Biochemist: The target is peptide deformylase, and a 71-residue minibinder is the starting design.
Target sequence: MSILKVSQMGHPVLRRVADPVDRDQISSEAFRRLIRDLRETMVAYQGAGLAAPQVHVSNRILVYKSQDVDEVPEITALINPKVEPVDRDMEEEWEGCLSIPRIMGLVPRYRRIRVTAVDEGGEDLSFVSEDFEARVIQHEVDHLDGILYFDRMDDLKALTFRDEHAMFWAEHGEESDGEETS
Starting binder sequence: GIETDEELFLALREEVKRLRKEYPDYEEFKREAMRAGRRLIDEYFPNGDGFWLRQQYPWLLRKMIEQLKNQ

Folding the sequences together gives this model.
Amino acid sequence: MSILKVSQMGHPVLRRVADPVDRDQISSEAFRRLIRDLRETMVAYQGAGLAAPQVHVSNRILVYKSQDVDEVPEITALINPKVEPVDRDMEEEWEGCLSIPRIMGLVPRYRRIRVTAVDEGGEDLSFVSEDFEARVIQHEVDHLDGILYFDRMDDLKALTFRDEHAMFWAEHGEESDGEETS
Amino acid sequence: GIETDEELFLALREEVKRLRKEYPDYEEFKREAMRAGRRLIDEYFPNGDGFWLRQQYPWLLRKMIEQLKNQ
């Protein structure tokens, strides 16, 4: 059980196309340890997702927190994931990245995607993901292709420091203003 | 206090369900649940990194509230 070092923007690993995982490697002890360490690293840094290149492992692996109002969020691993938009409906939302500390940007993503992958048990997965979860999965899959969220932004004028965004986005009183629109 | 996001999730769900019973009017319930839920989220992330979770939990809170609209 260990917290892995997070690679930061400028490190070459974040711009490399990650290698596929051979399916027969998934049952190995080393692979199971990597998945545990990815989960724990994501939790320690309070992330919604984490891609293996962000911990200096250039393999097509990501972990993310599932999005369910009825169940405690679980951390799901996707191996060799592929994403396709279900339709062309896109939304811009603020994103940050553990590899780009203190900065955030406004990023267009597809609202609905089809995900295909292998799970940590070695079984094929295919599912539709929506909204915030879909945004996280697209963000993490981009890391596997050496893509940072800056690359997806329509306008770099929408970069901001998190402290400034928190002030702007934060609810200024408990009940009076700044809830959904500020 | 709240030390894990599992504890945060459970605290949010419990609080939202309790407030639904306390406030029969949905619009009053929604306002009170958003306020109470944001306090719980802020307690867990007082000055934290974890920008993604700071977006995820307010979204989950809104969905928990919406789920109870017709109850």
């Amino acid at each position: 059980m260990s917290i892995l070092k997070v690679s930061q923007m400028g490190h070459p690993v974040l711009r490399r196309v990650a290698d596929p995982v051979d399916r027969d490697q998934i049952s190995s002890e080393a692979f199971r340890r990597l998945i545990r360490d990815l989960r724990e690293t994501m939790v320690a840094y309070q992330g919604a997702g984490l891609a293996a290149p962000q911990v200096h492992v250039s393999n097509r692996i990501l972990v993310y927190k599932s999005q369910d109002v009825d169940e405690v969020p679980e951390i799901t691993a996707l191996i060799n994931p592929k994403v396709e938009p279900v339709d062309r409906d896109m939304e811009e939302e603020w994103e940050g990245c553990l590899s780009i500390p203190r900065i955030m940007g406004l990023v267009p993503r597809y609202r609905r995607i089809r995900v295909t992958a292998v799970d940590e048990g070695g079984e094929d997965l295919s599912f539709v993901s929506e909204d915030f979860e879909a945004r996280v999965i697209q963000h993490e899959v981009d890391h596997l292709d050496g893509i940072l969220y800056f690359d997806r932004m329509d306008d770099l004028k929408a970069l901001t420091f998190r402290d400034e965004h928190a002030m702007f986005w934060a609810e200024h009183g408990e009940e009076s203003d700044g809830e959904e629109t500020s | 206090g709240i030390e894990t996001d599992e504890e945060l999730f459970l605290a949010l769900r419990e609080e939202v369900k309790r407030l639904r019973k306390e406030y029969p009017d949905y619009e009053e319930f929604k306002r009170e649940a958003m306020r109470a839920g944001r306090r719980l989220i802020d307690e867990y992330f007082p000055n934290g990194d974890g920008f993604w979770l700071r977006q995820q939990y307010p979204w989950l809170l809104r969905k928990m509230i919406e789920q109870l609209k017709n109850q």
Every structure and every verdict on binding here is computed, read from a model's own estimate of the interface; nothing has been measured.

Biochemist: Start with L53A, on the binder's third helix. Would you call the result a stronger or weaker binder?

Structural biologist: Neither; it is predicted to be comparable, so the starting design stays the current lead. Leu53 rests on the target's Gln46, Gly47 and Lys65, and Ala53 reaches none of them steadily. The binder's Trp52 also loses Val136 and His139. Presumably those contacts contribute little.

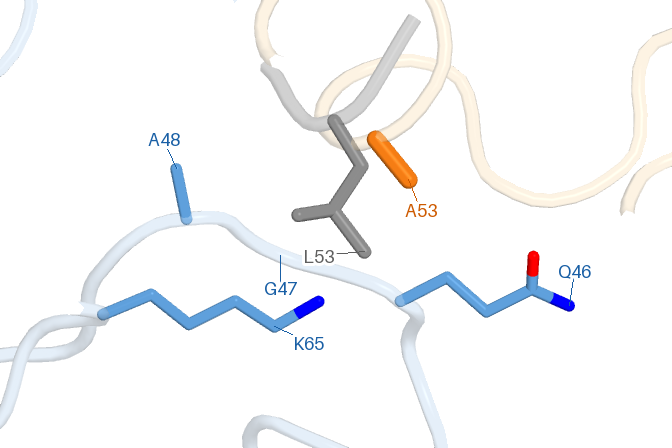
Close-up of L53A, with the old side chain in gray, the new one in orange and the target's Gln46, Gly47, Ala48 and Lys65 in blue. Here and below, any dashes link polar atoms that lie close in one sampled model; only those that persist from model to model count as bonds in the text.

Biochemist: Could F9I/W59I, on helices 1 and 3, give the binder a tighter hold on the target?

Structural biologist: No, a looser hold is predicted, and the lead is unchanged. Phe9 lies against the target's Val69, Glu71, Val72 and Pro73, while Trp59 covers Gln67 and Asp131. The variant's modelled pose is too uncertain to read new contacts. Losing two broad aromatic rings may be the cost, but the pair can't be separated.

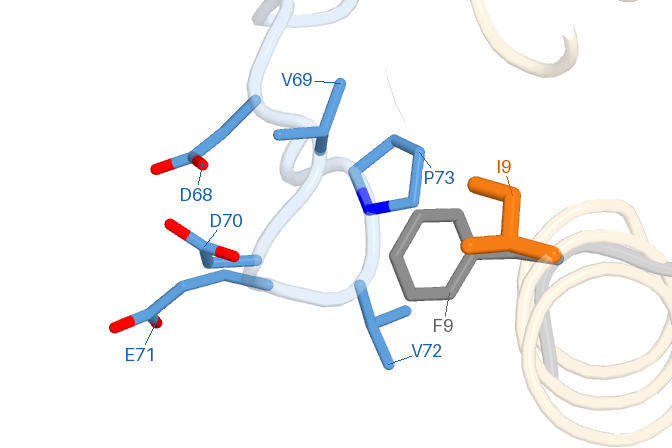
Close-up of F9I, laid onto the earlier design's pose, with the target's Asp68, Val69, Asp70, Glu71, Val72 and Pro73.

Biochemist: Claim: the W52M/K63E variant, with both substitutions on helix 3, and the current lead bind about equally. True or false?

Structural biologist: False; the variant is predicted to bind worse, so it is dropped. Trp52 touches the target's Gly47, Ala48, Glu95, Gly96, Phe132, Val136 and His139, and hydrogen-bonds to the backbone of Gly96. Lys63 lies on Val69. No reliable pose shows what replaces this. Reversing the charge at 63, in a region with the target's Asp70 and Asp131, is one plausible problem; the share due to W52M is unknown.

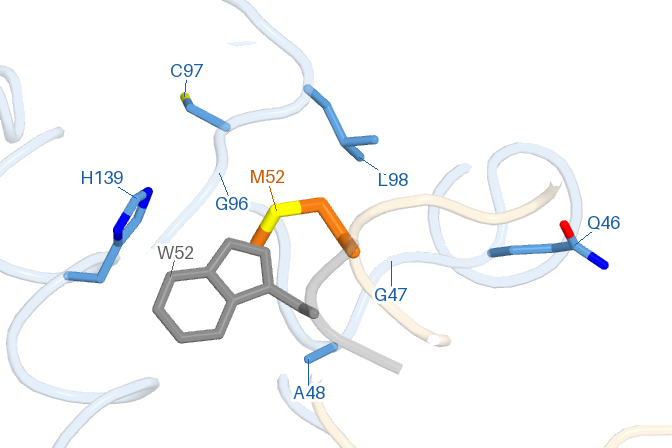
Close-up of W52M, with the target's Gln46, Gly47, Ala48, Gly96, Cys97, Leu98 and His139.

Biochemist: For L60D, also on helix 3, which way does binding move?

Structural biologist: Downward, by prediction, and the lead stands. Leu60 packs against the target's Gln67. The model doesn't place Asp60 with confidence, but swapping an apolar side chain for a charged one probably forfeits that packing.

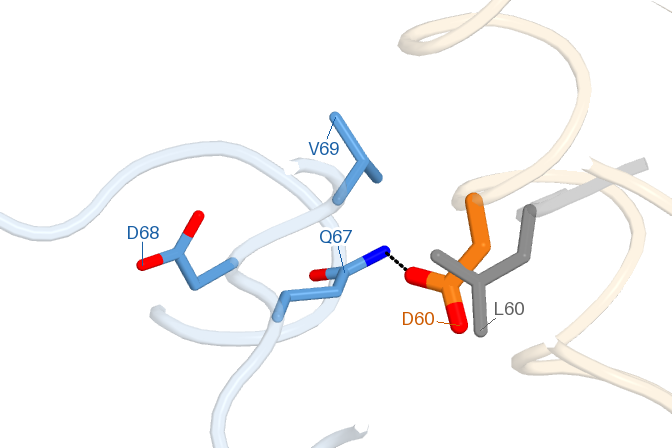
Close-up of L60D, with the target's Gln67, Asp68 and Val69.

Biochemist: If R38E/M64E were made, on helices 2 and 3, would the binder be stronger or weaker?

Structural biologist: Weaker, the model predicts; the lead is kept. Arg38 forms a salt bridge with the target's Glu171, and Met64 sits on Val69. Glu38 would set like charges against each other, and Glu64 would bring a charge to an apolar contact. Either could hurt, and without a dependable pose the two can't be told apart.

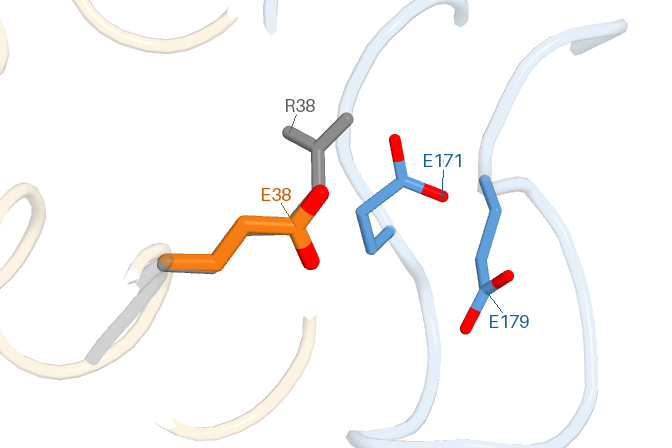
Close-up of R38E, laid onto the earlier design's pose, with the target's Glu171 and Glu179.

Biochemist: Could K63M alone tighten the hold?

Structural biologist: No, the predicted hold is looser, and the lead remains. This is a single substitution, so the loss belongs to position 63. Methionine might seem a good partner for the target's Val69, which Lys63 touches. The likelier issue is the lost positive charge near acidic residues, though the variant's pose is too unsure to confirm it.

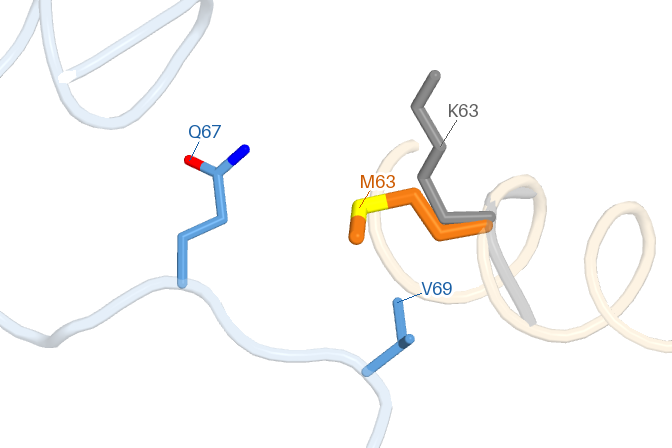
Close-up of K63M, laid onto the earlier design's pose, with the target's Gln67 and Val69.

Biochemist: Claim: with Q56F, on helix 3, the variant and the current lead bind about equally. True or false?

Structural biologist: True, about equally, as far as the model can tell, so nothing is carried forward. Gln56 touches only the target's Phe132. Phe56 keeps that and adds Lys65, Gln67 and Pro73. The contacts don't explain why this brings no predicted gain.

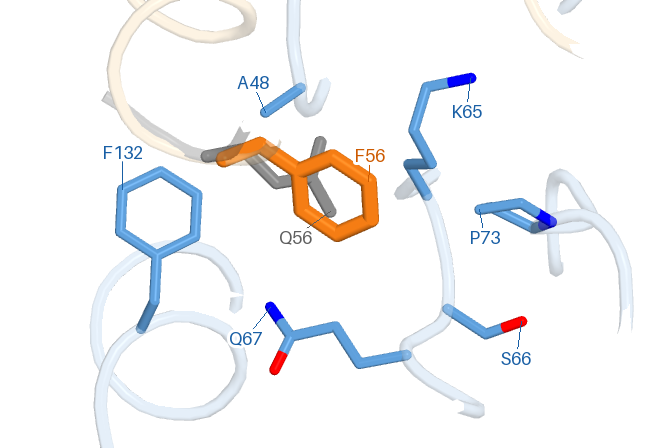
Close-up of Q56F, with the target's Ala48, Lys65, Ser66, Gln67, Pro73 and Phe132.

Biochemist: And Q56M, at the same position: which direction?

Structural biologist: Upward, by a large predicted margin, and it becomes the current lead. Met56 touches the same four target residues as Phe56 did: Lys65, Gln67, Pro73 and Phe132. The contact list therefore can't separate the two; a flexible, unbranched side chain may simply settle there better than a rigid ring.

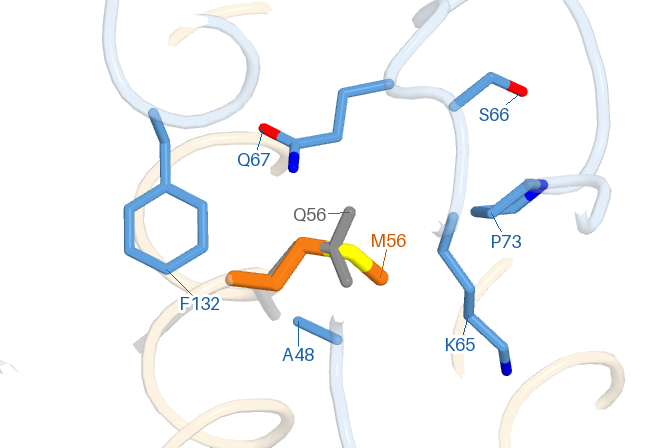
Close-up of Q56M, with the target's Ala48, Lys65, Ser66, Gln67, Pro73 and Phe132.

Biochemist: On that new lead, does E43D/W59H, on helices 2 and 3, make a stronger or weaker binder?

Structural biologist: Stronger, by prediction, and it takes over as the current lead. Trp59 now touches the target's Asp131 and Phe132; His59 keeps only Phe132. Residue 43 has no steady contact before or after. The binder's Phe51 gains Trp94. A smaller, more polar ring may suit this spot, but the substitutions came together.

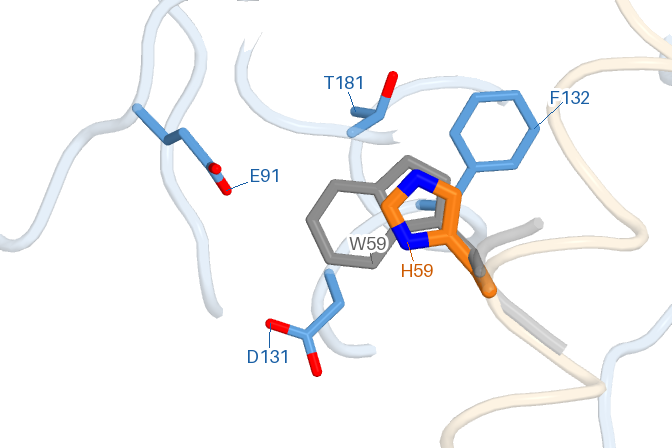
Close-up of W59H, with the target's Glu91, Asp131, Phe132 and Thr181.

Biochemist: Could M64N/Q67L, both on helix 3, improve the grip?

Structural biologist: No, the grip is predicted to be far looser, and the lead holds. Asn64 makes only marginal contact with the target's Val69, where Met64 packed. Leu67 gains Val69 but gives up Gln67's hydrogen bond to Asp70, which an apolar side chain can't make. Phe51 loses Glu95, and Trp52 loses Gly47 and Gly96. Blame can't be divided.

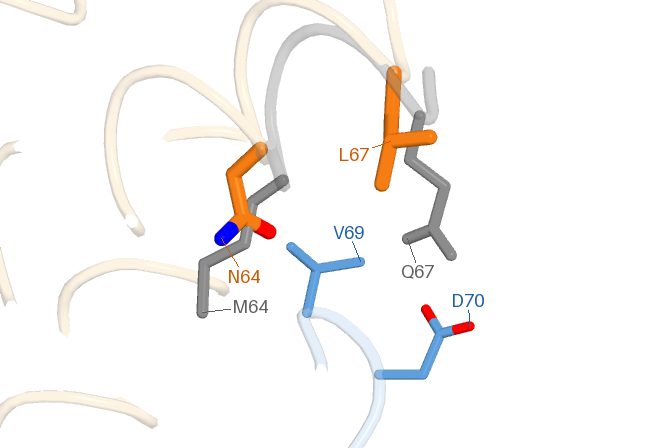
Close-up of Q67L and M64N, with the target's Val69 and Asp70.

Biochemist: Claim: F9M/M64L, on helices 1 and 3, leaves binding about equal. True or false?

Structural biologist: False; it is predicted to bind much worse and is set aside. Met9 retains only Pro73 of Phe9's four target contacts, while Leu64 still reaches Val69. The whole pose shifts: the binder's Leu10 loses Val72, Tyr57 picks up Pro73, and Arg13 gains a hydrogen bond to the backbone of Val69. The lost aromatic packing at 9 is a reasonable suspect, not a proven one.

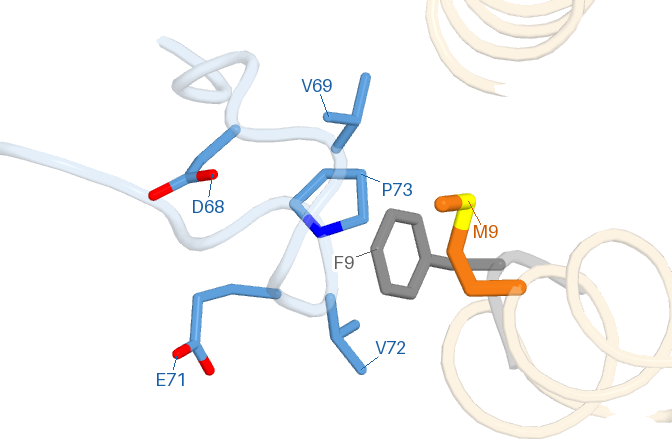
Close-up of F9M, with the target's Asp68, Val69, Glu71, Val72 and Pro73.

Biochemist: For L10F/L53N, on helices 1 and 3, which way does binding go?

Structural biologist: Downward, in the model's estimate, so the lead is retained. Phe10 still meets the target's Val72, but Asn53 loses Gln46 and Lys65. The pose moves. Phe51 trades Trp94 for Gly47 and Leu98, and Trp52 gains Val43. Arg13's hydrogen bond to the backbone of Asp70 disappears, as does one from Gly50's backbone to Gln46. A bulkier residue 10 may cause the shift, but that is a guess.

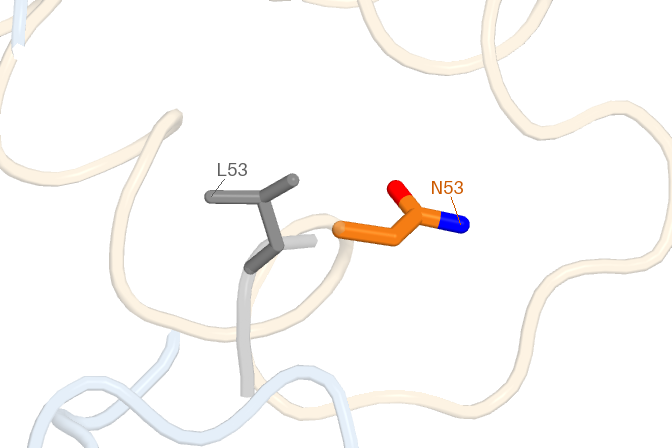
Close-up of L53N, with the old binder laid onto the new pose and no target residue near enough to be drawn.

Biochemist: If Q67K were made, near the end of helix 3, would the binder be stronger or weaker?

Structural biologist: Neither; the prediction is comparable, and the lead is unchanged. Gln67's hydrogen bond to the target's Asp70 becomes a salt bridge from Lys67. Both side chains can satisfy the acid, which probably explains the tie.

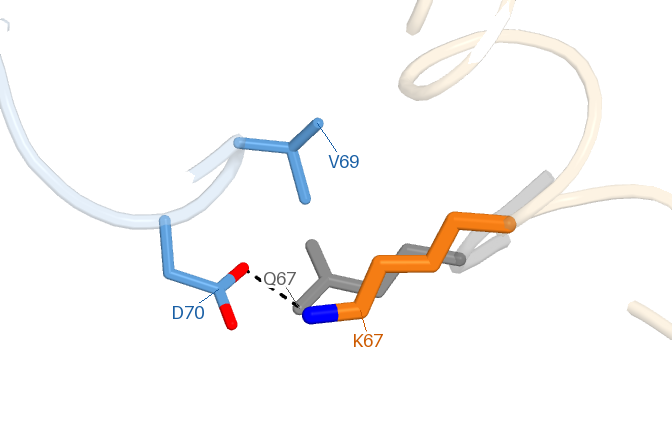
Close-up of Q67K, with the target's Val69 and Asp70.

Biochemist: Could F45Q/Y57W, in a loop and on helix 3, hold the target more tightly?

Structural biologist: No, a much looser hold is predicted, and the variant is discarded. Gln45 loses Phe45's packing on the target's Gln46. Trp57 now packs on Pro73, which Tyr57 scarcely reached. Elsewhere Leu10 loses Val72, Leu60 loses Gln67, and the binder's Gln67 gains Val69. The larger ring at 57 may disturb its neighbors, but the pair hides which substitution matters.

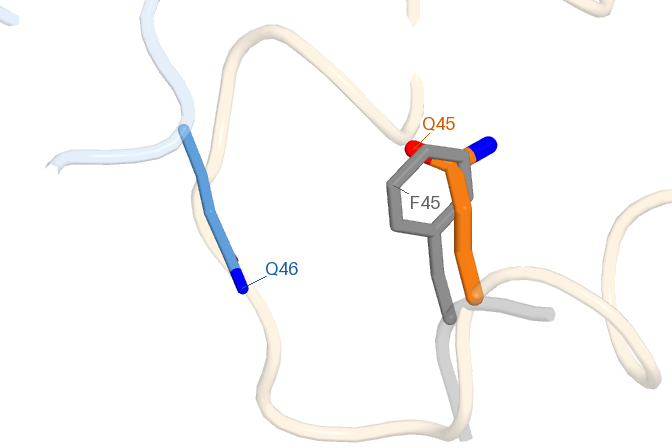
Close-up of F45Q, with the target's Gln46.

Biochemist: Claim: F45Y/L60F, in the same loop and on helix 3, matches the current lead. True or false?

Structural biologist: False; binding is predicted to be far worse, so the lead stays. Tyr45 also loses the target's Gln46. Phe60 keeps Gln67 and adds Ser66 and Pro73, yet Phe51 loses Trp94 and Glu95, and Trp52 loses Arg135. Extra bulk at 60 may come at the expense of packing elsewhere, though Tyr45 could share the blame.

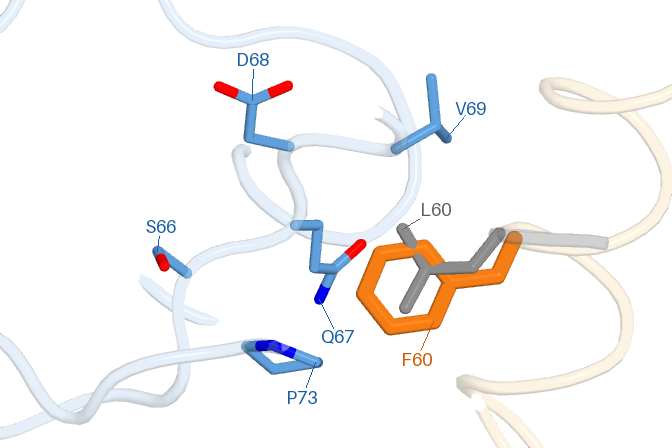
Close-up of L60F, with the target's Ser66, Gln67, Asp68, Val69 and Pro73.

Biochemist: And the direction for Q55P/K63Y, both on helix 3?

Structural biologist: Sharply downward, by prediction; the lead survives. Gln55 hydrogen-bonds to the backbone of the target's Trp94 and packs on Phe132, while Lys63 touches Val69. Proline can't make that side-chain hydrogen bond and tends to disrupt helices, and tyrosine lacks lysine's charge. The new pose is too unclear to apportion the damage.

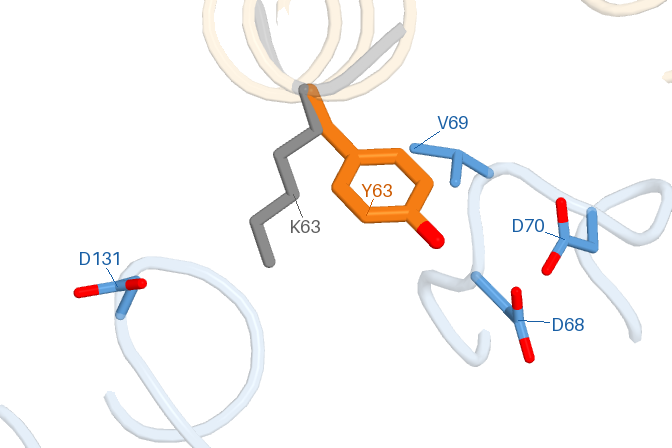
Close-up of K63Y, laid onto the earlier design's pose, with the target's Asp68, Val69, Asp70 and Asp131.

Biochemist: Would R13Y/F51I, on helices 1 and 3, be stronger or weaker?

Structural biologist: Much weaker, the model predicts, and the lead is kept. Arg13's hydrogen bond to the backbone of the target's Asp70 gives way to slight contact between Tyr13 and Val69. Ile51 keeps Met104 and meets Arg162, but loses Trp94, Glu95 and Gly96. The binder's Gln67 swaps its hydrogen bond to Asp70 for packing on Val69, and Gly48's backbone gains one to Arg162. Less aromatic surface at 51 may matter, as may the lost arginine.

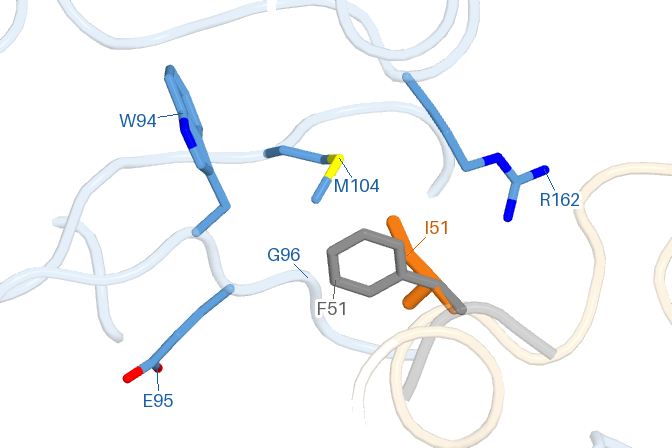
Close-up of F51I, with the target's Trp94, Glu95, Gly96, Met104 and Arg162.

Biochemist: Could R38N/W52M, on helices 2 and 3, tighten the hold?

Structural biologist: Yes, a tighter hold is predicted, and this becomes the current lead. Residue 38 has no steady contact before or after. Met52 keeps the target's Glu95, Gly96, Phe132 and Arg135, but loses Gly47, Ala48, Val136, His139 and the hydrogen bond to Gly96's backbone. Phe51 trades Gly96 for His165, Leu53 trades Lys65 for Ala48, and Gly50's backbone loses Gln46. These contacts don't explain the gain. The result does suggest that W52M need not have caused the earlier loss alongside K63E.

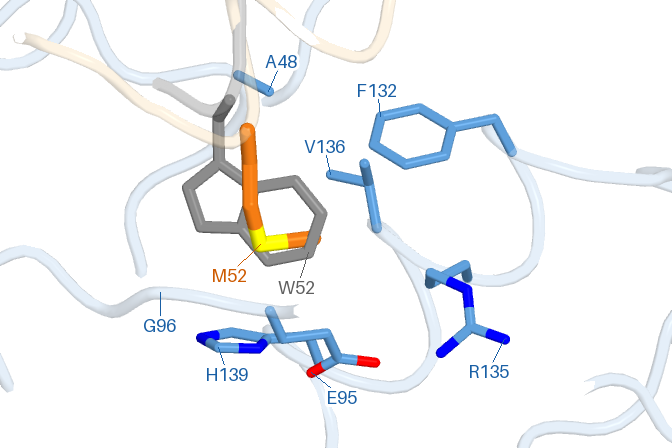
Close-up of W52M, with the target's Ala48, Glu95, Gly96, Phe132, Arg135, Val136 and His139.

Biochemist: So which design is best overall?

Structural biologist: This last one, carrying R38N, E43D, W52M, Q56M and W59H. It is predicted to bind far better than the start.
Final binder sequence: GIETDEELFLALREEVKRLRKEYPDYEEFKREAMRAGNRLIDDYFPNGDGFMLRQMYPHLLRKMIEQLKNQ

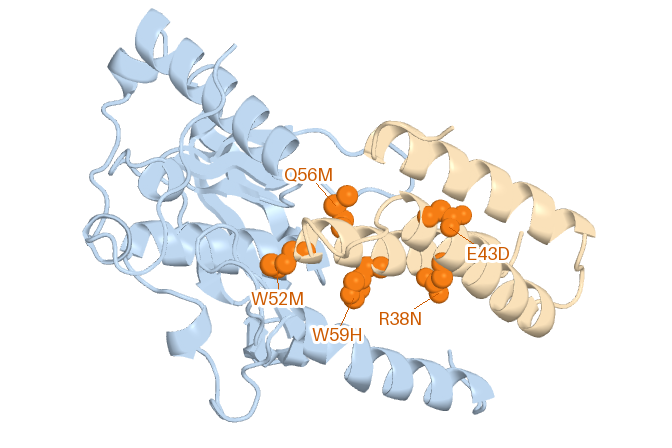
The whole final complex, with the target in pale blue, the binder in pale orange and the side chains that differ from the start as orange spheres.

Biochemist: What does this target want from a binder?

Structural biologist: The predictions favor an apolar face on helices 1 and 3, edged with well-placed polar groups. Position 56 gives the clearest lesson: methionine, over the target's Lys65, Gln67, Pro73 and Phe132, beats both glutamine and phenylalanine. Keep lysine at 63, where methionine alone weakens the prediction; in the final model it also forms a salt bridge with Asp131. Keep leucine at 60, since aspartate alone is harmful.

Other advice is less certain, because the substitutions came in pairs. Phenylalanine at 9 and 51, methionine at 64, arginine at 13 and glutamine at 55 look worth keeping, as does phenylalanine at 45. Methionine at 52 and histidine at 59 appear in predicted gains, but neither was isolated. Position 67 accepts glutamine or lysine, both of which can pair with Asp70, and 53 tolerates alanine. Avoid acidic residues facing the target's acids, charges in apolar contacts and proline within helix 3. And don't simply count contacts: added ones often bring no predicted benefit.